# Reshaping a minibinder for a Gordonia phage head-tail adaptor

The target was a phage head-tail adaptor from Gordonia.

Target sequence: MIYRDRVKVAYRIDTGEEDAHGNPIETIVEKNVLANVWPLGTEQKLDGDRQYVRTRYQMILAPTVDIPAYIGDALTITWRDYVTLYVDGSVERHYMGSKLHHYELITKAIVG

Starting binder sequence: GMSKREEEKLAKIRERFGDEEKSKKLDLTADEIDTLGEAANLIFNAPDVDSEEKDRIHDNMNAAYDRAEERERQ

The predicted pose of the binder on its target:
């Protein structure tokens, strides 16, 4: 399958080490990943006195990025120079047999 | 690390799609280019390939795919 887009995926992982207070030390993983990205639409919504704009994108990520399951929806995706996207829902793992074929997710950008 | 087979695929993609003018002369079907898509992911994870080369290869593969689809539609 050809991937038409390029994205950067970022998430935090536990290093296995702790700070002086016993808290887990995390590091940021960033990966350039081939993807397919489709816009789903833009909404304008009011929340009290504030107006915000929400644009959603469907996304398929190549299987060469290893996103640990415990990350859940806690990843960010940079698409093009100006768009930061957050997971809206869950990250689906689609398999062909026992081999991961791709990730599929819905993402959102909030433009203020 | 990459296997020997993966390294051979990487080298072939760099040879075919690393140069825009050479990529325009490729006699590949859209399905053949689509099959190479998995191997292109290896390039994007390879630490010894610079980002300009990665982007160029990806752009040239996309353009080659578009040309092949158009050719096959007619």
């Amino acid at each position: 399958m050809i991937y038409r887009d390029r994205v950067k995926v970022a998430y935090r992982i536990d290093t296995g080490e702790e700070d002086a207070h016993g808290n887990p030390i995390e590091t940021i993983v960033e990966k350039n990943v081939l993807a397919n990205v489709w816009p789903l639409g833009t909404e304008q919504k009011l929340d009290g006195d504030r107006q915000y704009v929400r644009t959603r994108y469907q996304m398929i990520l190549a299987p060469t990025v290893d996103i640990p399951a415990y990350i859940g929806d806690a990843l960010t995706i940079t698409w093009r120079d100006y768009v930061t996207l957050y997971v809206d829902g869950s990250v689906e793992r689609h398999y062909m047999g026992s081999k991961l074929h791709h990730y599929e997710l819905i993402t959102k950008a909030i433009v203020g | 690390g990459m296997s020997k087979r993966e390294e051979e695929k990487l080298a072939k993609i760099r040879e075919r799609f690393g140069d825009e003018e050479k990529s325009k002369k490729l006699d590949l079907t859209a399905d053949e280019i689509d099959t190479l898509g998995e191997a292109a992911n290896l390039i994007f994870n390879a630490p010894d390939v610079d980002s300009e080369e990665k982007d160029r290869i990806h752009d040239n593969m996309n353009a080659a795919y578009d040309r092949a689809e158009e050719r096959e539609r007619q």

Every structure and binding effect described here was computed, and none was measured.

## Helices 3 and 4 and the target's N-terminal end

The first mutant paired N45D with H58Y, and its predicted binding was much weaker than the starting design's. Binder N45 had hydrogen-bonded to target T64, while H58 lay against target R4, D5, R6 and L34 and hydrogen-bonded to R6 and the Y3 backbone. The mutant had no reliable pose, and either the added charge or the larger ring could have been responsible.

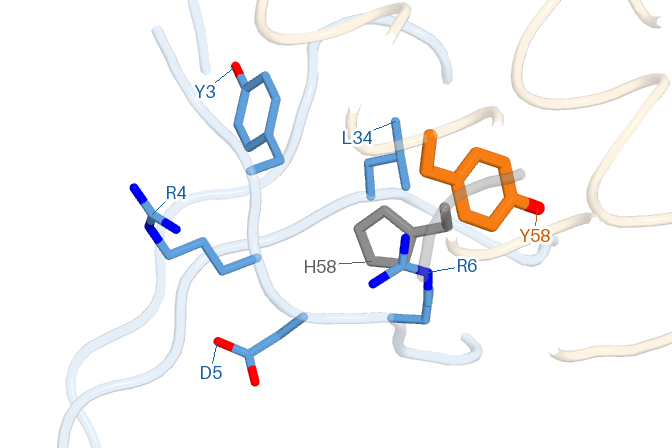
H58Y is shown with the old side chain in gray, the new one in orange, and target Y3, R4, D5, R6 and L34 in blue. The close-ups each come from a single predicted structure, whose polar contacts are dashed; some don't hold up in repeat predictions, and the text doesn't count them.

D34S with D66E was predicted to destabilize the complex severely. Binder D34 had held target M1 and I2 through packing and hydrogen bonds to their backbone, and D66 had formed a salt bridge with target R4. The pair left no trustworthy binding mode.

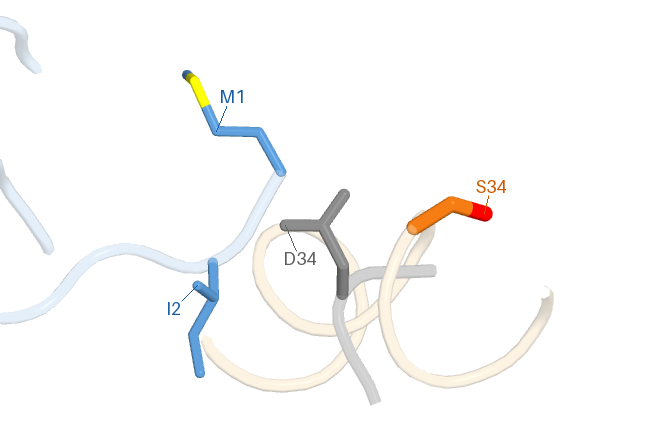
D34S, overlaid on the baseline pose, is shown beside target M1 and I2.

D66E alone was also predicted to be highly deleterious, so the previous loss could not be pinned on D34S. Glutamate kept the negative charge, yet the pose became uncertain. The salt bridge to target R4 may have depended on aspartate's shorter reach.

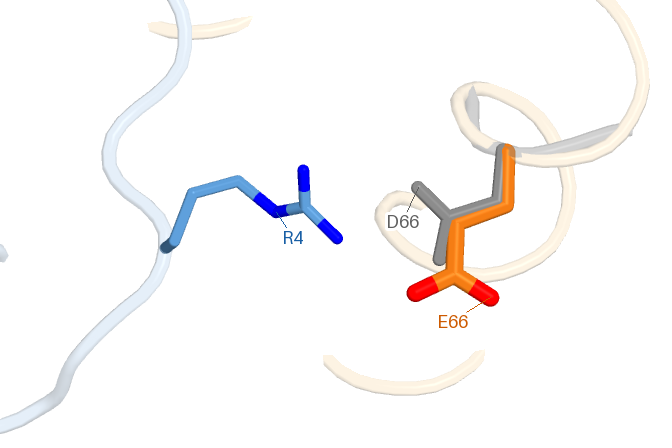
D66E, overlaid on the baseline pose, is shown with target R4.

The mutant carrying D34G and N45D was expected to be a far weaker binder, and it could not be placed with confidence. Glycine removed a side chain near target M1 and I2 and may have loosened helix 3, while aspartate put a charge beside target T64. Their effects could not be separated.

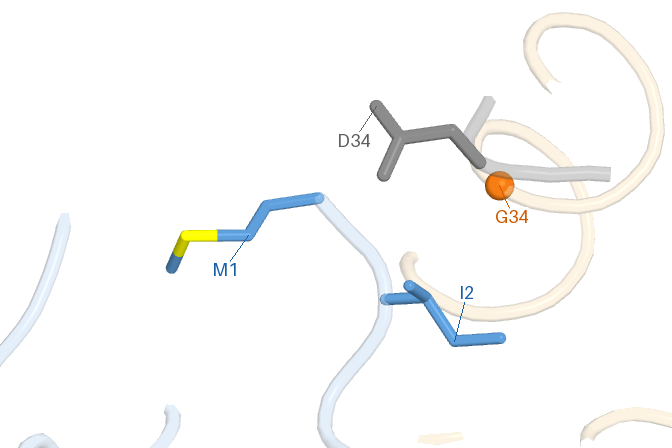
D34G, overlaid on the baseline pose, is shown near target M1 and I2.

With E38D and F44K, predicted binding again became much weaker. Binder E38 had formed a salt bridge with target K99, and F44 had rested on target R6 and L34. No dependable pose emerged, perhaps because the shorter acid fell short of K99 or because lysine brought a positive charge close to R6.

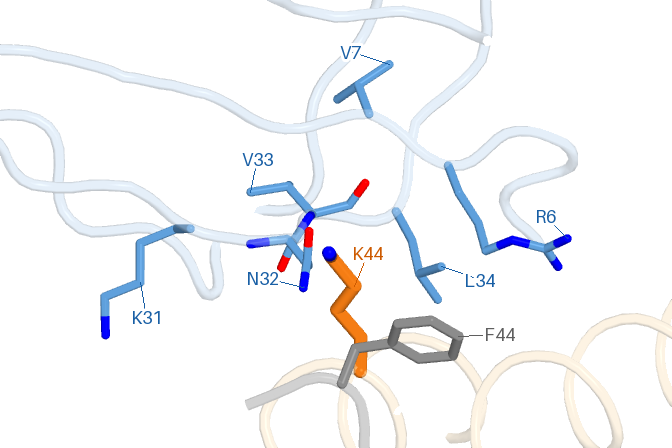
F44K, overlaid on the baseline pose, is shown with target R6, V7 and K31 through L34.

D34F was predicted to be deleterious, though less severely. Its pose was also uncertain. A bulky, nonpolar ring may have suited the exposed backbone of target M1 and I2 less well than aspartate had.

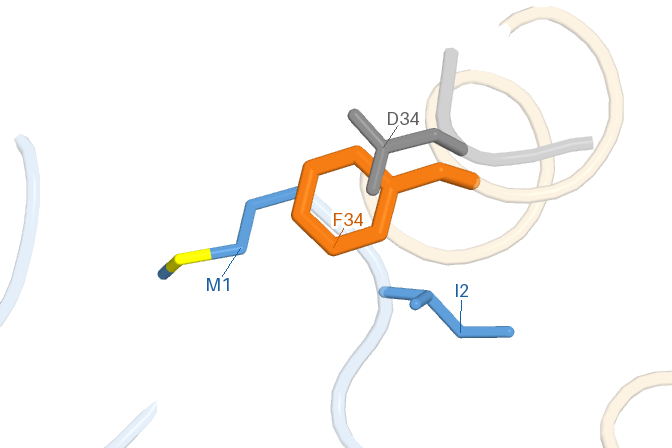
D34F, overlaid on the baseline pose, is shown next to target M1 and I2.

## Helix 3 and the target's I2, L34 and T64

I33N together with N45A was predicted to stabilize the complex greatly, and this mutant became the baseline. Binder N33 packed against target I2, which isoleucine had only grazed, and A45 traded the hydrogen bond to target T64 for packing. Binder D34 lost its contacts with M1 and I2, but Y65 gained packing and E69 a salt bridge, both with target R4. The benefit could not be assigned to either mutation alone.

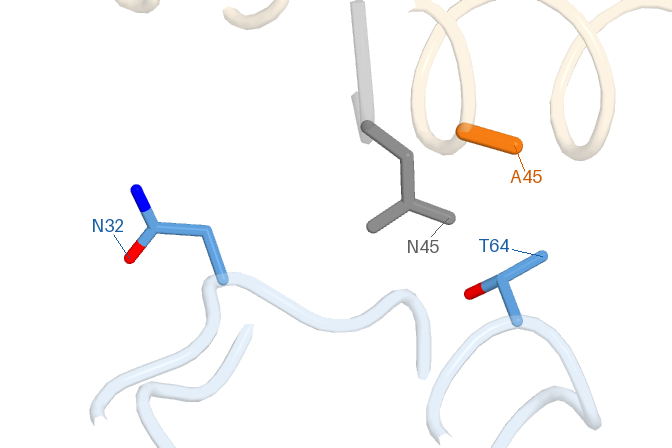
N45A is shown with target N32 and T64.

On this baseline, F44L gave much weaker predicted binding. Leucine still reached target L34 but not R6, and binder N33 lost its packing on target I2. A flat aromatic ring, which can lie along an arginine, seemed to offer something that hydrophobicity alone did not.

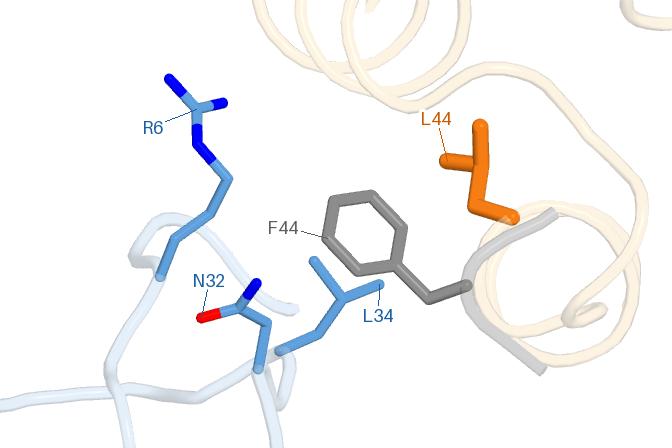
F44L is shown with target R6, N32 and L34.

Combining F44N with H58V was predicted to be strongly deleterious. Both binder rings had covered target R6 and L34, and valine could not reproduce histidine's side-chain hydrogen bonds. With both rings gone, the binder had no convincing pose.

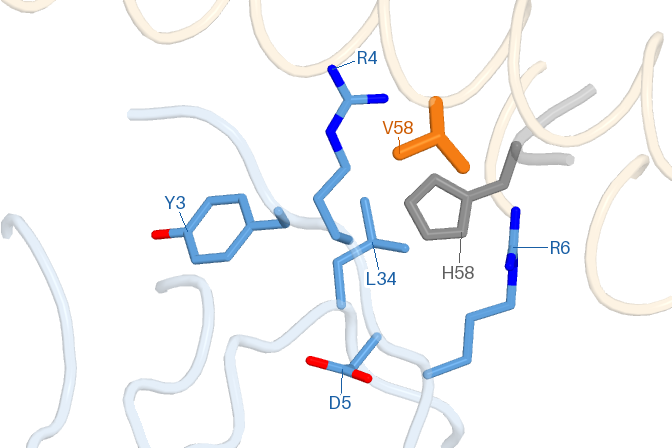
H58V is shown with target Y3, R4, D5, R6 and L34.

A40V was expected to be a much stronger binder and was carried forward as the new baseline. The local contact did not explain this, since valine, like alanine, only brushed target L34. The pose shifted, however. In helix 1, binder E6 and K9 now packed against target M96, and K9 hydrogen-bonded to the backbone of target Y95, while binder N41 lost touch with target T64. The extra nonpolar bulk may have altered how the helices sat together.

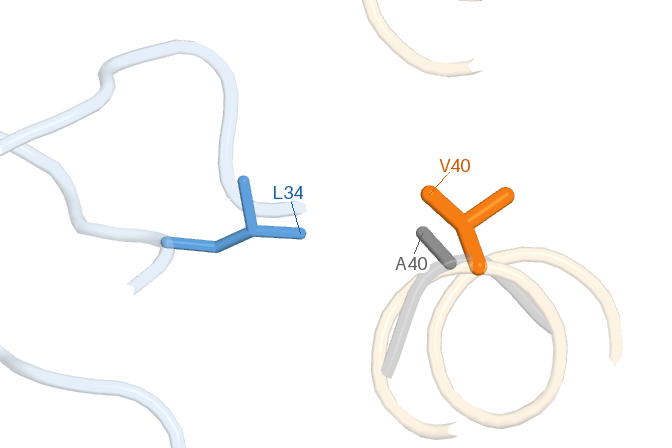
A40V is shown beside target L34.

## Helix 1 and its neighbors in helix 3

F17L with N41Q was predicted to destabilize the complex. In the baseline, binder F17 nestled among target M1, W38, I60, H102 and E104, whereas leucine made no lasting contact. Q41 kept asparagine's packing on target Y3 and added a hydrogen bond to the M1 backbone, but binder E6 and K9 let go of target Y95 and M96. Losing the ring was a plausible cause, though it was not tested alone.

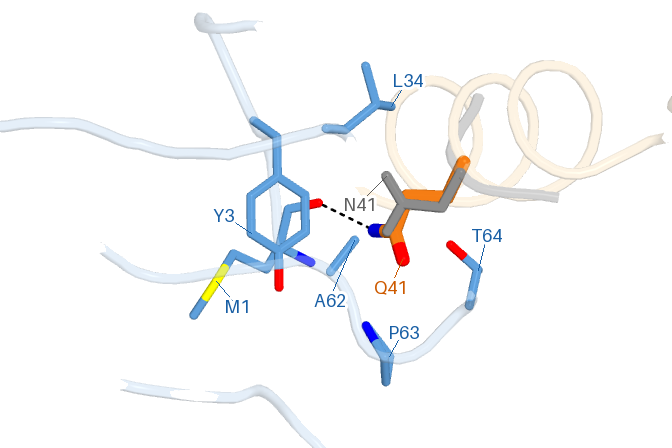
N41Q is shown with target M1, Y3, L34, A62, P63 and T64.

Predicted binding was far weaker with N33V. Valine scarcely reached target I2, much like the original isoleucine. Binder D34 gained a hydrogen bond to the I2 backbone, but the E6 and K9 contacts disappeared. Side chains that branch close to the backbone may have fitted this helical position poorly.

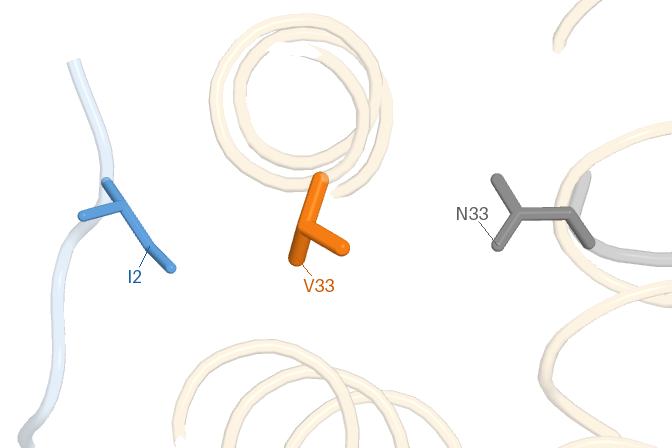
N33V is shown near target I2, with the old binder overlaid on the new pose.

V40S was predicted to destabilize the complex substantially. Serine made the same glancing contact with target L34, but the pose moved and binder E6 and K9 again left target Y95 and M96. Since alanine had lacked those contacts too, valine's larger nonpolar side chain probably supported them indirectly.

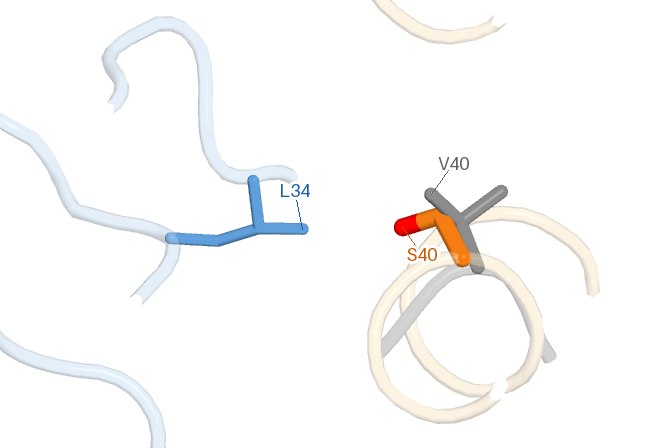
V40S is shown beside target L34.

## The target's R4 and R6

D55S was expected to be a far weaker binder. Binder D55 had packed against target R6 and held it with a salt bridge and a backbone hydrogen bond. Serine left the pose unresolved, which suggested that the negative charge mattered even with binder D59 paired to the same arginine.

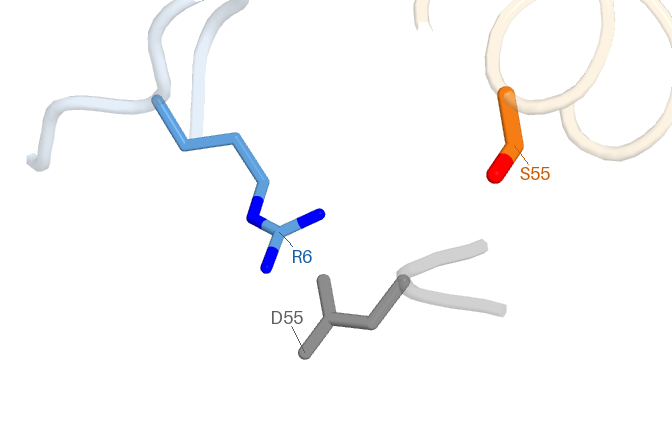
D55S, overlaid on the baseline pose, is shown with target R6.

F44L, tried again with V40 in place, was predicted to be highly deleterious. Binder F44 had by then spread across target R6, N32, V33 and L34, and leucine retained only L34. The pose shifted and the E6 and K9 contacts were lost, reinforcing the case for a broad ring here.

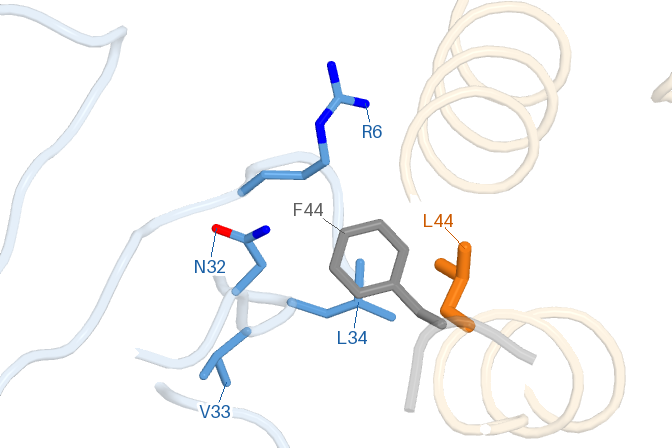
F44L is shown with target R6, N32, V33 and L34.

N62E with E69H made predicted binding much weaker, with no credible pose. Binder N62 had hydrogen-bonded to both the backbone and side chain of target R4, and E69 had formed a salt bridge with it. Glutamate lacked asparagine's side-chain hydrogen-bond donor, and histidine removed a negative charge, so either could have disturbed the network.

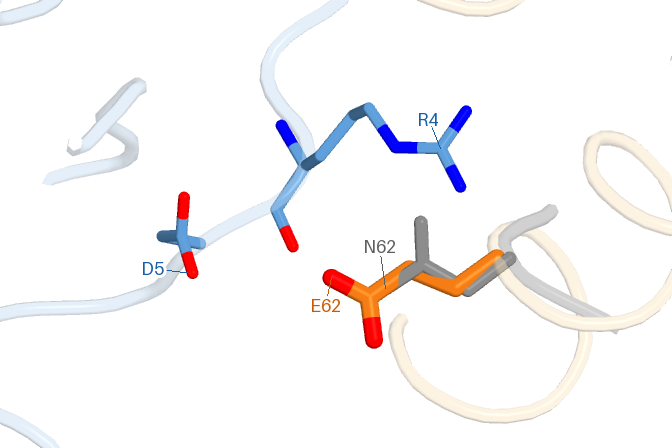
N62E is shown with target R4 and D5.

The mutant with N33T and D59W was predicted to destabilize the complex sharply and could not be positioned reliably. Threonine put another branched side chain where N33 had packed on target I2, and tryptophan replaced the acid that had paired with target R6. Their separate contributions remained unknown.

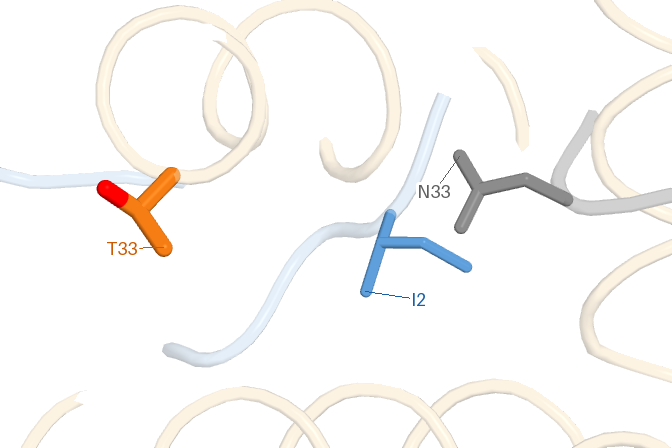
N33T, overlaid on the baseline pose, is shown near target I2.

## What the target wants from a binder

The best design carried I33N, A40V and N45A. It had a confidently modelled interface and was expected to be a much stronger binder than the starting design.

Final binder sequence: GMSKREEEKLAKIRERFGDEEKSKKLDLTADENDTLGEAVNLIFAAPDVDSEEKDRIHDNMNAAYDRAEERERQ

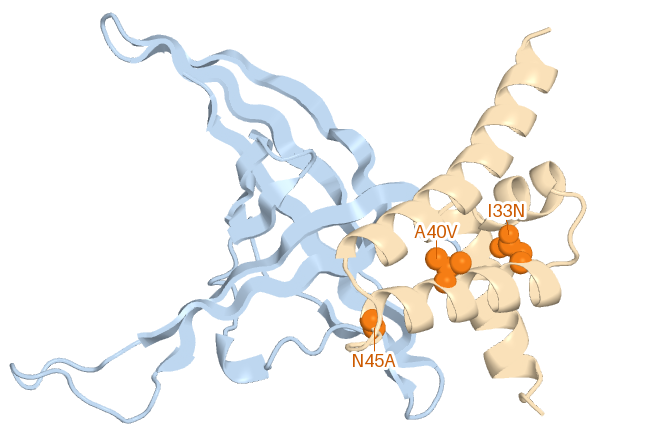
The final complex is shown with the target in pale blue, the binder in pale orange, and side chains that differ from the start as orange spheres.

The predictions favored acidic and polar partners for the target's two interface arginines. Binder D55 and D59 paired with R6, N62, D66 and E69 surrounded R4, and H58 lay against both. Single mutations argued against neutralizing D55 or lengthening D66. The other positions in this group were changed only in pairs, as was E38, the partner of target K99.

The predictions also favored rings on the target's nonpolar patches: binder F44 across R6 and N32 through L34 and, less certainly, F17 in the patch around W38 and I60. In helix 3, they favored asparagine at 33 beside target I2, valine at 40, and alanine at 45 against target T64, although A45 was never isolated. V40 accompanied the contacts of helix 1 with target Y95 and M96.

The predicted choices to avoid included valine at 33, phenylalanine at 34, serine at 40 and leucine at 44. Even conservative substitutions could be costly in these models, so side-chain length and shape deserved as much attention as charge.